User: A phenylalanine on a helix stands out at this site on a DUF4911 domain-containing protein from Desulfovibrio. How does the starting nanobody meet it?

Target sequence: MPKAKSPATMPPSLRKRRKPAPALPQPYRSASLLVRIAPENTGLFRFLLEAYDHVAYFTVLEHKTALLRVIFSPHREDETRRALAQMAQSLPLAVEEWP

Starting nanobody: ELQLVESGGGLVQAGGSLTVSCAASGFTFSKYIMGWSRQAPGKERELVAGIKDNGGTYYADTVKGRFTISRDNAKNTLYLQMNSLKPEDTAMYYCARLASVPPPSGGRAYWGQGTQVTVSG

Computed backbone of the complex, before any changes:
């Protein structure tokens, strides 16, 4: 797959016709925050974040210092910030704005 | 009214096993993420195990493979089975209520009074 087909356009008469198409798929929009934790707490951070109904996911930007990028849909920003604030009661973490 | 009461601590030889328990009351136990923390003399408190409302678990690297957390929601009881104990596991062990799902804004962690585990040898 390239897999780069919109599901909404997949069904309409799946034939070998040229698509009149359209602009490339729009880039995803997401929002991010930076989070700093002790490196030994990355597993605990993942454990706690997973309890919040997939509100956000994260990637590790720097492993030795556990600098994390927390990624979420923009409409769930308040929910994500509340989750991080509650998690902060269980492990030391600092939330910083994404540059 | 919220209470977390730990029990089952004691003196055990290195290599031995021990189970500690926590009786919880004053809240809806099944809705909370629960955990065990420990604090040894001269050390910071460390969360060693956690368990979600759905049973998913977390273990610190220092205890992974040796400790097993479990819960019985019908009895409002949290357990920690500790195997292959080492002298460095000597600590006061605290039952912790961590988070609810979904969390209320401003929820907080609570700790019990602790039960002492001492590993000799």
């Amino acid at each position: 797959m390239p897999k780069a087909k919109s599901p909404a356009t997949m069904p309409p008469s799946l034939r070998k016709r040229r698509k009149p198409a359209p602009a490339l798929p729009q880039p995803y929009r997401s929002a991010s925050l930076l989070v700093r934790i002790a490196p030994e707490n990355t597993g605990l951070f993942r454990f706690l974040l997973e309890a919040y109904d997939h509100v956000a996911y994260f990637t590790v930007l720097e492993h030795k210092t556990a600098l994390l990028r927390v990624i979420f849909s923009p409409h769930r920003e308040d929910e994500t910030r509340r989750a991080l604030a509650q998690m902060a009661q269980s492990l030391p973490l600092a939330v910083e704005e994404w540059p | 009214e919220l209470q977390l009461v730990e029990s089952g601590g004691g003196l055990v030889q290195a290599g031995g096993s021990l189970t500690v328990s926590c009786a919880a009351s004053g809240f809806t136990f099944s809705k909370y993420i629960m955990g065990w923390s420990r604090q040894a003399p001269g050390k910071e408190r460390e969360l060693v195990a956690g368990i979600k409302d759905n049973g998913g678990t977390y273990y610190a690297d220092t205890v992974k493979g040796r400790f097993t957390i479990s819960r019985d929601n019908a009895k409002n009881t949290l357990y920690l089975q500790m195997n292959s104990l080492k002298p460095e596991d000597t600590a006061m062990y605290y039952c912790a209520r961590l988070a609810s799902v979904p969390p209320p804004s401003g929820g907080r962690a609570y700790w019990g009074q602790g039960t002492q585990v001492t590993v000799s040898g």

Model: All structures and outcomes here are computed predictions, with no experiment to confirm them. Numbering runs sequentially along each chain, without an antibody scheme.

That phenylalanine is target F47, and binder I33 in CDR1 and K52 and Y58 in CDR2 rest against it. Binder K52 also forms a salt bridge with target E50, while Y58 covers target G43 and L44. The binder's framework L47 meets target L44 too. In CDR3, V101 contacts target A51, P103 lies against target Y52 and Q86, and the A109 backbone hydrogen-bonds to target Q89.

User: What does G50N do in the binder's CDR2?

Model: The design ranks worse. Glycine only grazes target F47, and with asparagine the nanobody cannot be placed confidently. There may be too little room for a side chain.

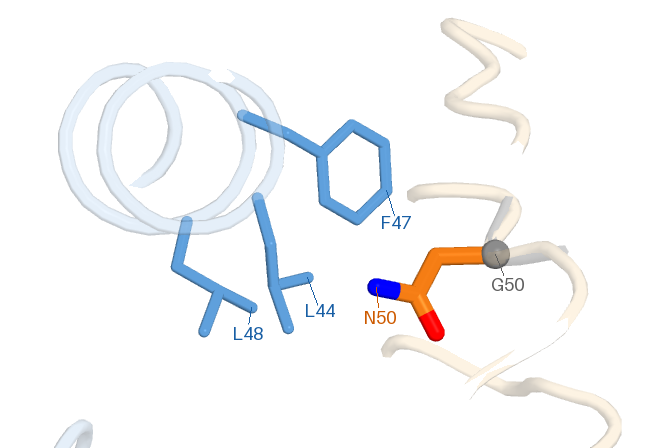
G50N laid onto the earlier pose, with the old residue gray, the new one orange and target L44, F47 and L48 blue. These views use one predicted model apiece and draw its polar contacts as dashes; the text goes by what most predictions agree on, which may be fewer bonds.

User: And G107T, in CDR3?

Model: The ranking is about the same. Glycine brushes target Q86 and Q89, and threonine brushes only Q86, so neither offers much. The start remains the best design so far.

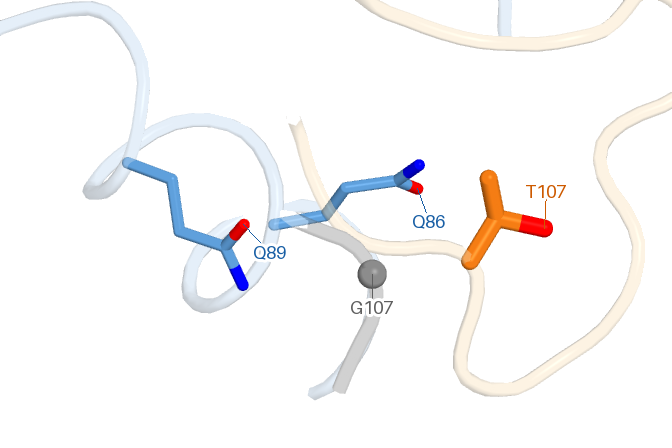
G107T beside target Q86 and Q89.

User: What if Y58N in CDR2 accompanies G107T?

Model: The pair is predicted to stabilize the complex, and both edits carry forward. Asparagine gives up tyrosine's contact with target L44, still lies against G43 and F47, and hydrogen-bonds to the G43 backbone. Binder T107 gains a backbone hydrogen bond to target Q86, and framework D61 settles against target E40, bonding backbone to backbone. Since G107T alone is neutral, Y58N probably matters, perhaps by allowing a closer approach.

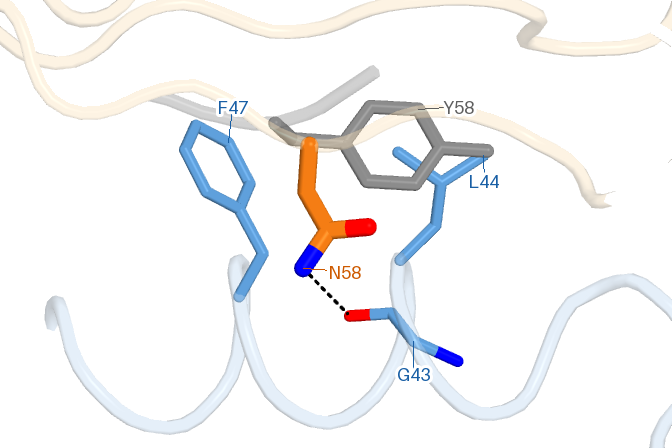
Y58N with target G43, L44 and F47.

User: How does T107V compare with that design?

Model: Predicted binding is weaker. The backbone hydrogen bond to target Q86 disappears, leaving faint contact with Q86 and Q89. Valine has a methyl where threonine has a hydroxyl, which may seat the loop less well beside these polar residues.

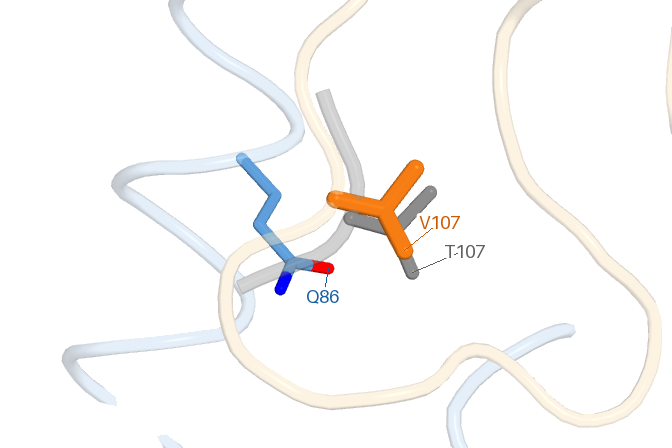
T107V next to target Q86.

User: What about G50L in CDR2?

Model: It ranks far worse. Glycine sits just within reach of target L44 and F47, and leucine leaves no reliable binding arrangement. Those hydrophobic neighbors should suit leucine, so size is the likelier problem.

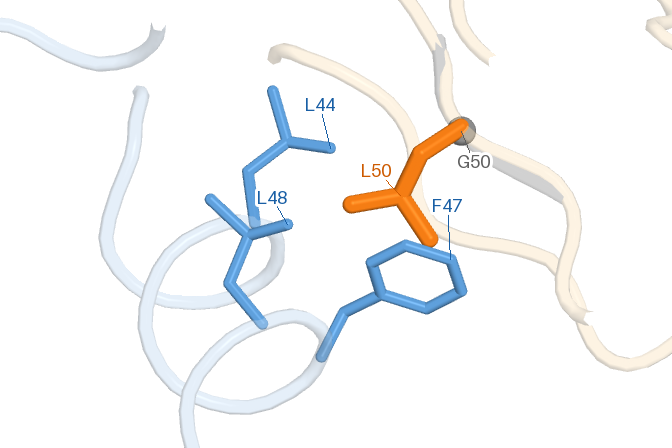
G50L laid onto the earlier pose, with target L44, F47 and L48.

User: What happens with R108L in CDR3?

Model: The edit is computed to be unfavorable. Either residue merely skims target Q89, and binder L98 even gains contact with target L48. The contacts do not explain this result.

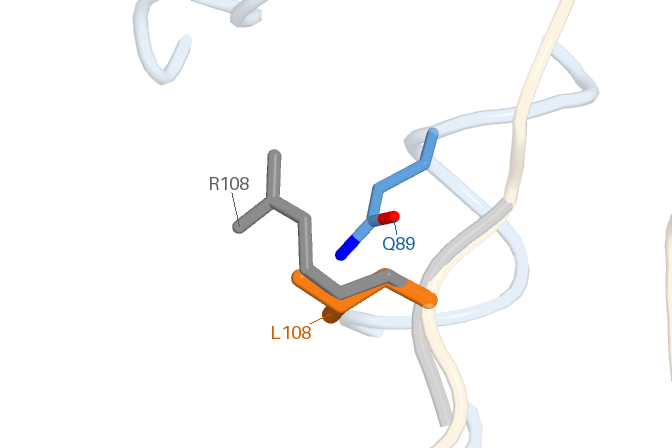
R108L near target Q89, with the old binder laid onto the new pose.

User: And G50R?

Model: Predicted binding is far weaker. Glycine's light contact with target L44 and F47 gives way to an uncertain placement of the whole binder. Arginine would presumably force both bulk and charge into a tight, nonpolar space.

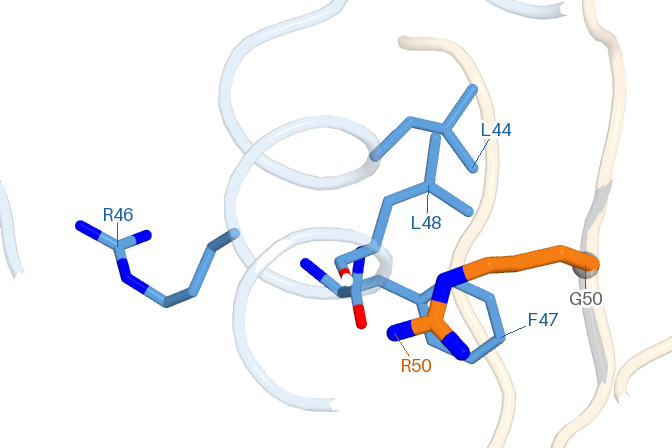
G50R laid onto the earlier pose, with target L44, R46, F47 and L48.

User: What does P104S do in CDR3?

Model: This design ranks better and becomes the best design so far. Proline hardly reaches target Q86, whereas serine makes a backbone hydrogen bond to it. Replacing proline frees a backbone NH and relaxes the loop, either of which could allow that bond. Binder L47 also gains contact with target L91, and the T107 backbone bonds to target Q89.

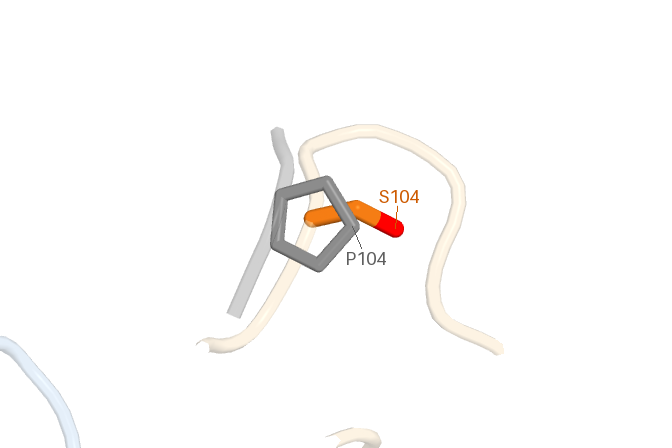
P104S, with no target residue close enough to be drawn.

User: How about I33L in CDR1?

Model: It is predicted to destabilize the complex. Leucine keeps isoleucine's contact with target F47 and adds A51, but binder T107 loses its bond to target Q89, and framework W111 comes away from target S90. The different branching may shift the binder at the expense of contacts elsewhere.

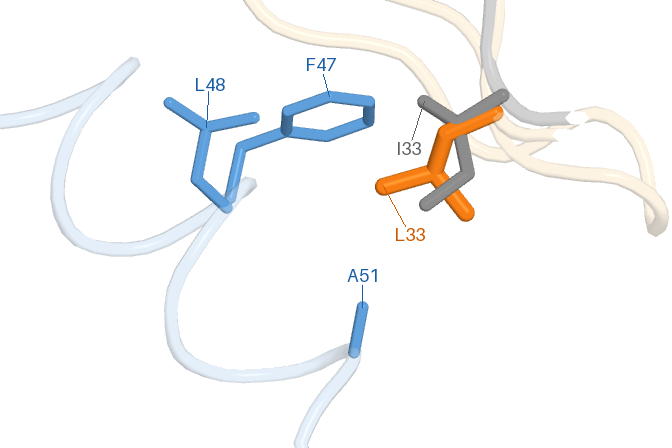
I33L with target F47, L48 and A51.

User: What if T107G restores the original glycine?

Model: Predicted binding is essentially unchanged. Glycine makes the same backbone hydrogen bond to target Q89, suggesting that the threonine side chain is dispensable here. The best design so far keeps T107.

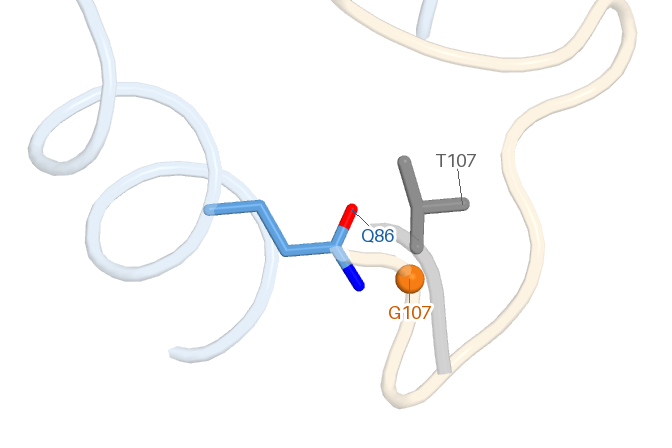
T107G beside target Q86.

User: What does K52E do in CDR2?

Model: It is computed to be highly unfavorable. Lysine lies along target F47 and pairs with E50, while the glutamate design has no dependable pose. Replacing a salt bridge with facing negative charges is the likely cause.

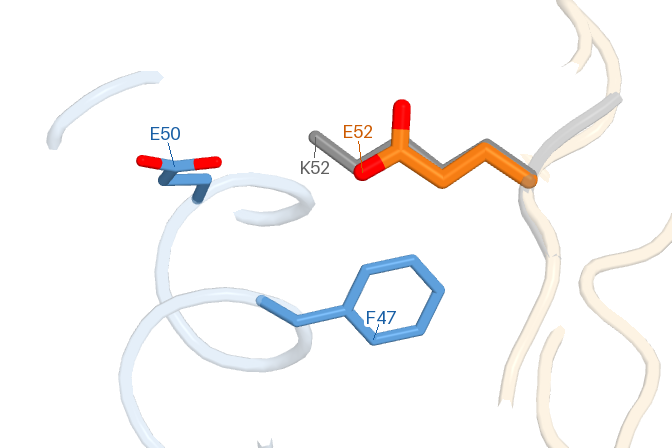
K52E laid onto the earlier pose, with target F47 and E50.

User: And G50N together with N58Q, both in CDR2?

Model: The design ranks far worse. Beforehand, binder G50 grazes target L44 and F47, and N58 bonds to the target G43 backbone; afterward, no pose is trustworthy. G50N is already unfavorable alone. The longer glutamine might also disturb that bond, but its share cannot be separated.

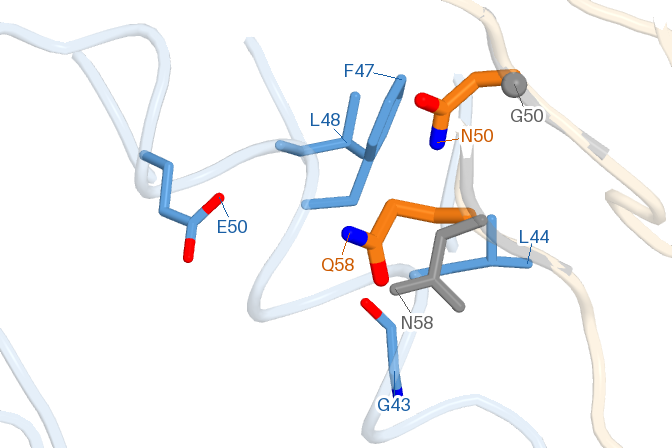
N58Q and G50N laid onto the earlier pose, with target G43, L44, F47, L48 and E50.

User: What about A99L in CDR3?

Model: Predicted binding is far stronger, making this the best design so far. Alanine has no consistent target contact, whereas leucine reaches target Y52 and Q86. It seems to fill vacant space beside the aromatic ring, outweighing the loss of binder T107's bond to target Q89.

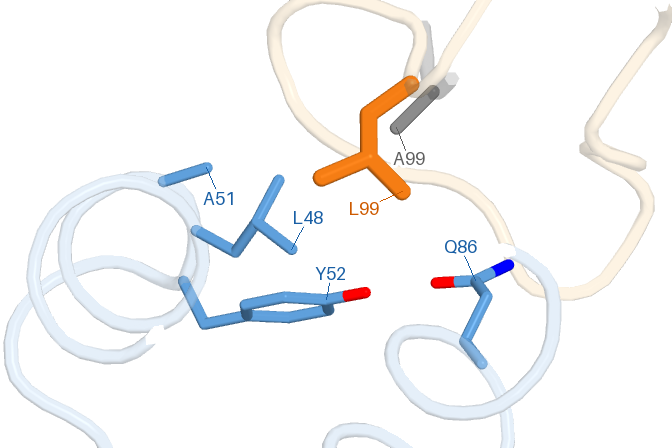
A99L with target L48, A51, Y52 and Q86.

User: How does K52L fare on that background?

Model: It ranks worse. Leucine preserves the packing against target F47 but loses the salt bridge to E50, suggesting that nonpolar contact is only part of lysine's contribution.

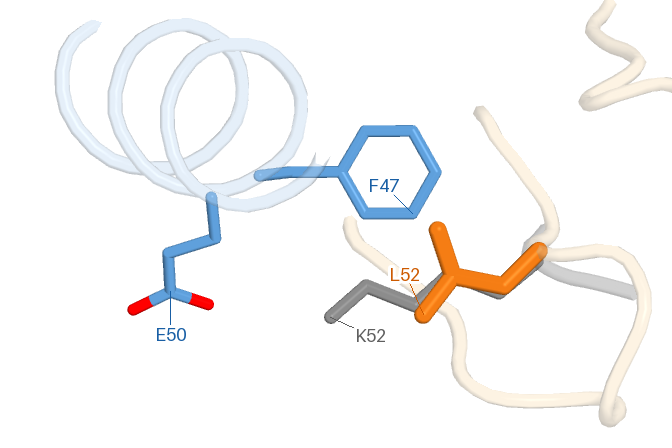
K52L with target F47 and E50.

User: What about K52Y in CDR2 with T107K in CDR3?

Model: The two designs rank about level, and neither edit is kept. The binder's tyrosine loses the salt bridge to target E50, but rests on target F47 and A51 and hydrogen-bonds to their backbones. At binder position 107, a backbone bond to target Q86 fades to a glancing contact. Gains may offset losses, though neither edit is isolated.

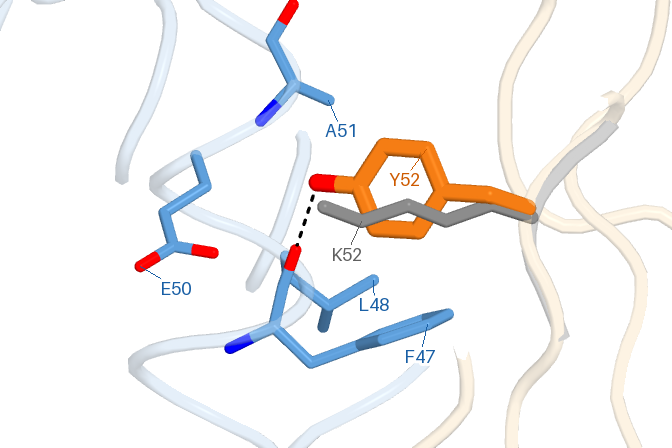
K52Y with target F47, L48, E50 and A51.

User: What if N58Y brings back the starting tyrosine?

Model: The reversal is computed to be unfavorable. Tyrosine regains target L44 but loses the hydrogen bond to G43. Binder D61 loses its backbone bond to target E40, and binder L47 parts from target L91. Binder L99 gains target L48, and binder E46 moves away from the like-charged target E40, yet these apparently do not compensate. This supports a role for N58 itself.

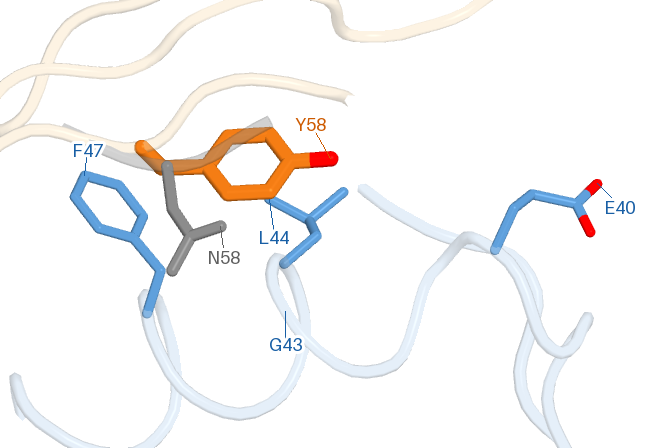
N58Y with target E40, G43, L44 and F47.

User: What do I51F in CDR2 and P103L in CDR3 do together?

Model: They are predicted to destabilize the complex greatly. Binder position 51 scarcely meets target F47 either way. Binder P103 lies against target A51 and Y52, while leucine keeps only Y52, and target Q86 loses both its packing with L99 and its bond with T107. Proline may brace CDR3, but the bulkier phenylalanine could also be responsible.

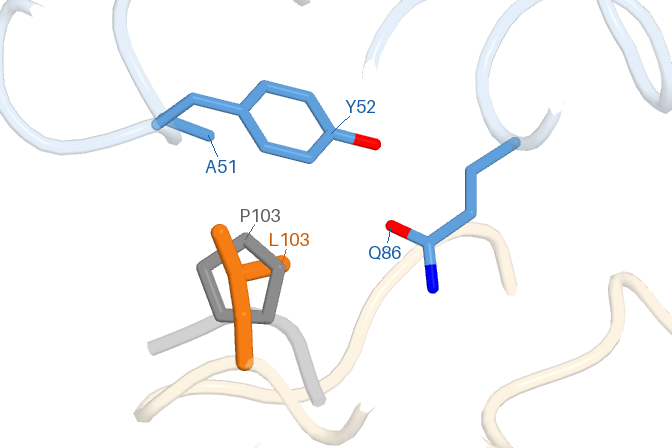
P103L with target A51, Y52 and Q86.

User: And G50F in CDR2 with L99V in CDR3?

Model: This design ranks far worse. Binder G50 skims target L44 and F47, and L99 rests on target Y52 and Q86, but the edited binder finds no convincing placement. The other edits at position 50 make crowding by phenylalanine plausible. The effect of the shorter valine alone is unknown.

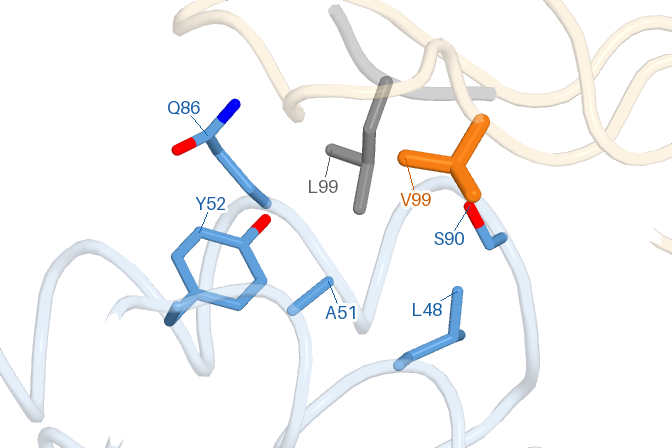
L99V with target L48, A51, Y52, Q86 and S90.

User: Which design is best overall, and what does this target want?

Model: The best carries Y58N, A99L, P104S and G107T. It ranks far better than the start, and its interface is predicted with confidence.

Final nanobody: ELQLVESGGGLVQAGGSLTVSCAASGFTFSKYIMGWSRQAPGKERELVAGIKDNGGTNYADTVKGRFTISRDNAKNTLYLQMNSLKPEDTAMYYCARLLSVPPSSGTRAYWGQGTQVTVSG

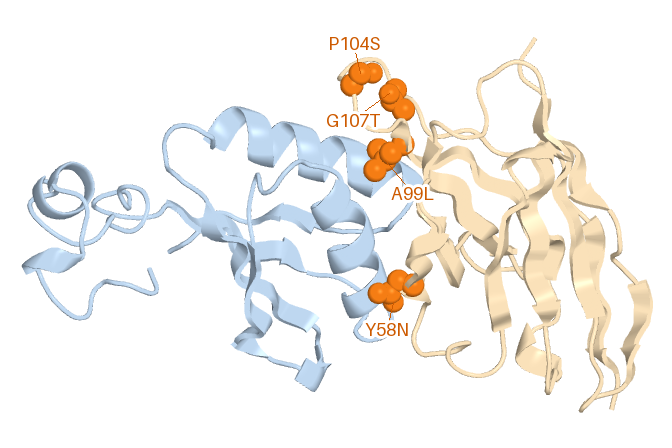
The whole final complex, with the target pale blue, the binder pale orange and side chains that differ from the start as orange spheres.

Around target F47, the predictions favor isoleucine at binder position 33, glycine at 50, and asparagine at 58 to bond with the target G43 backbone. At binder 52 they favor packing combined with a polar interaction, as lysine provides with target E50; tyrosine holds level too, though it is seen only alongside T107K. The framework extends this surface, with L47 on target L44 and L91, D61 and T62 on target E40, and W111 on target Q89 and S90.

In CDR3, they favor leucine at 99 against target Y52 and Q86, probably proline at 103, and serine at 104. The backbones of binder 104, 107 and 109 bond to target Q86 or Q89, with threonine or glycine serving at 107.

They disfavor larger residues at binder 50, a negative or purely nonpolar side chain at 52, tyrosine at 58, valine at 107, and leucine at 33 or 108. Added hydrophobic bulk is predicted to help where there appears to be room for it, as at 99.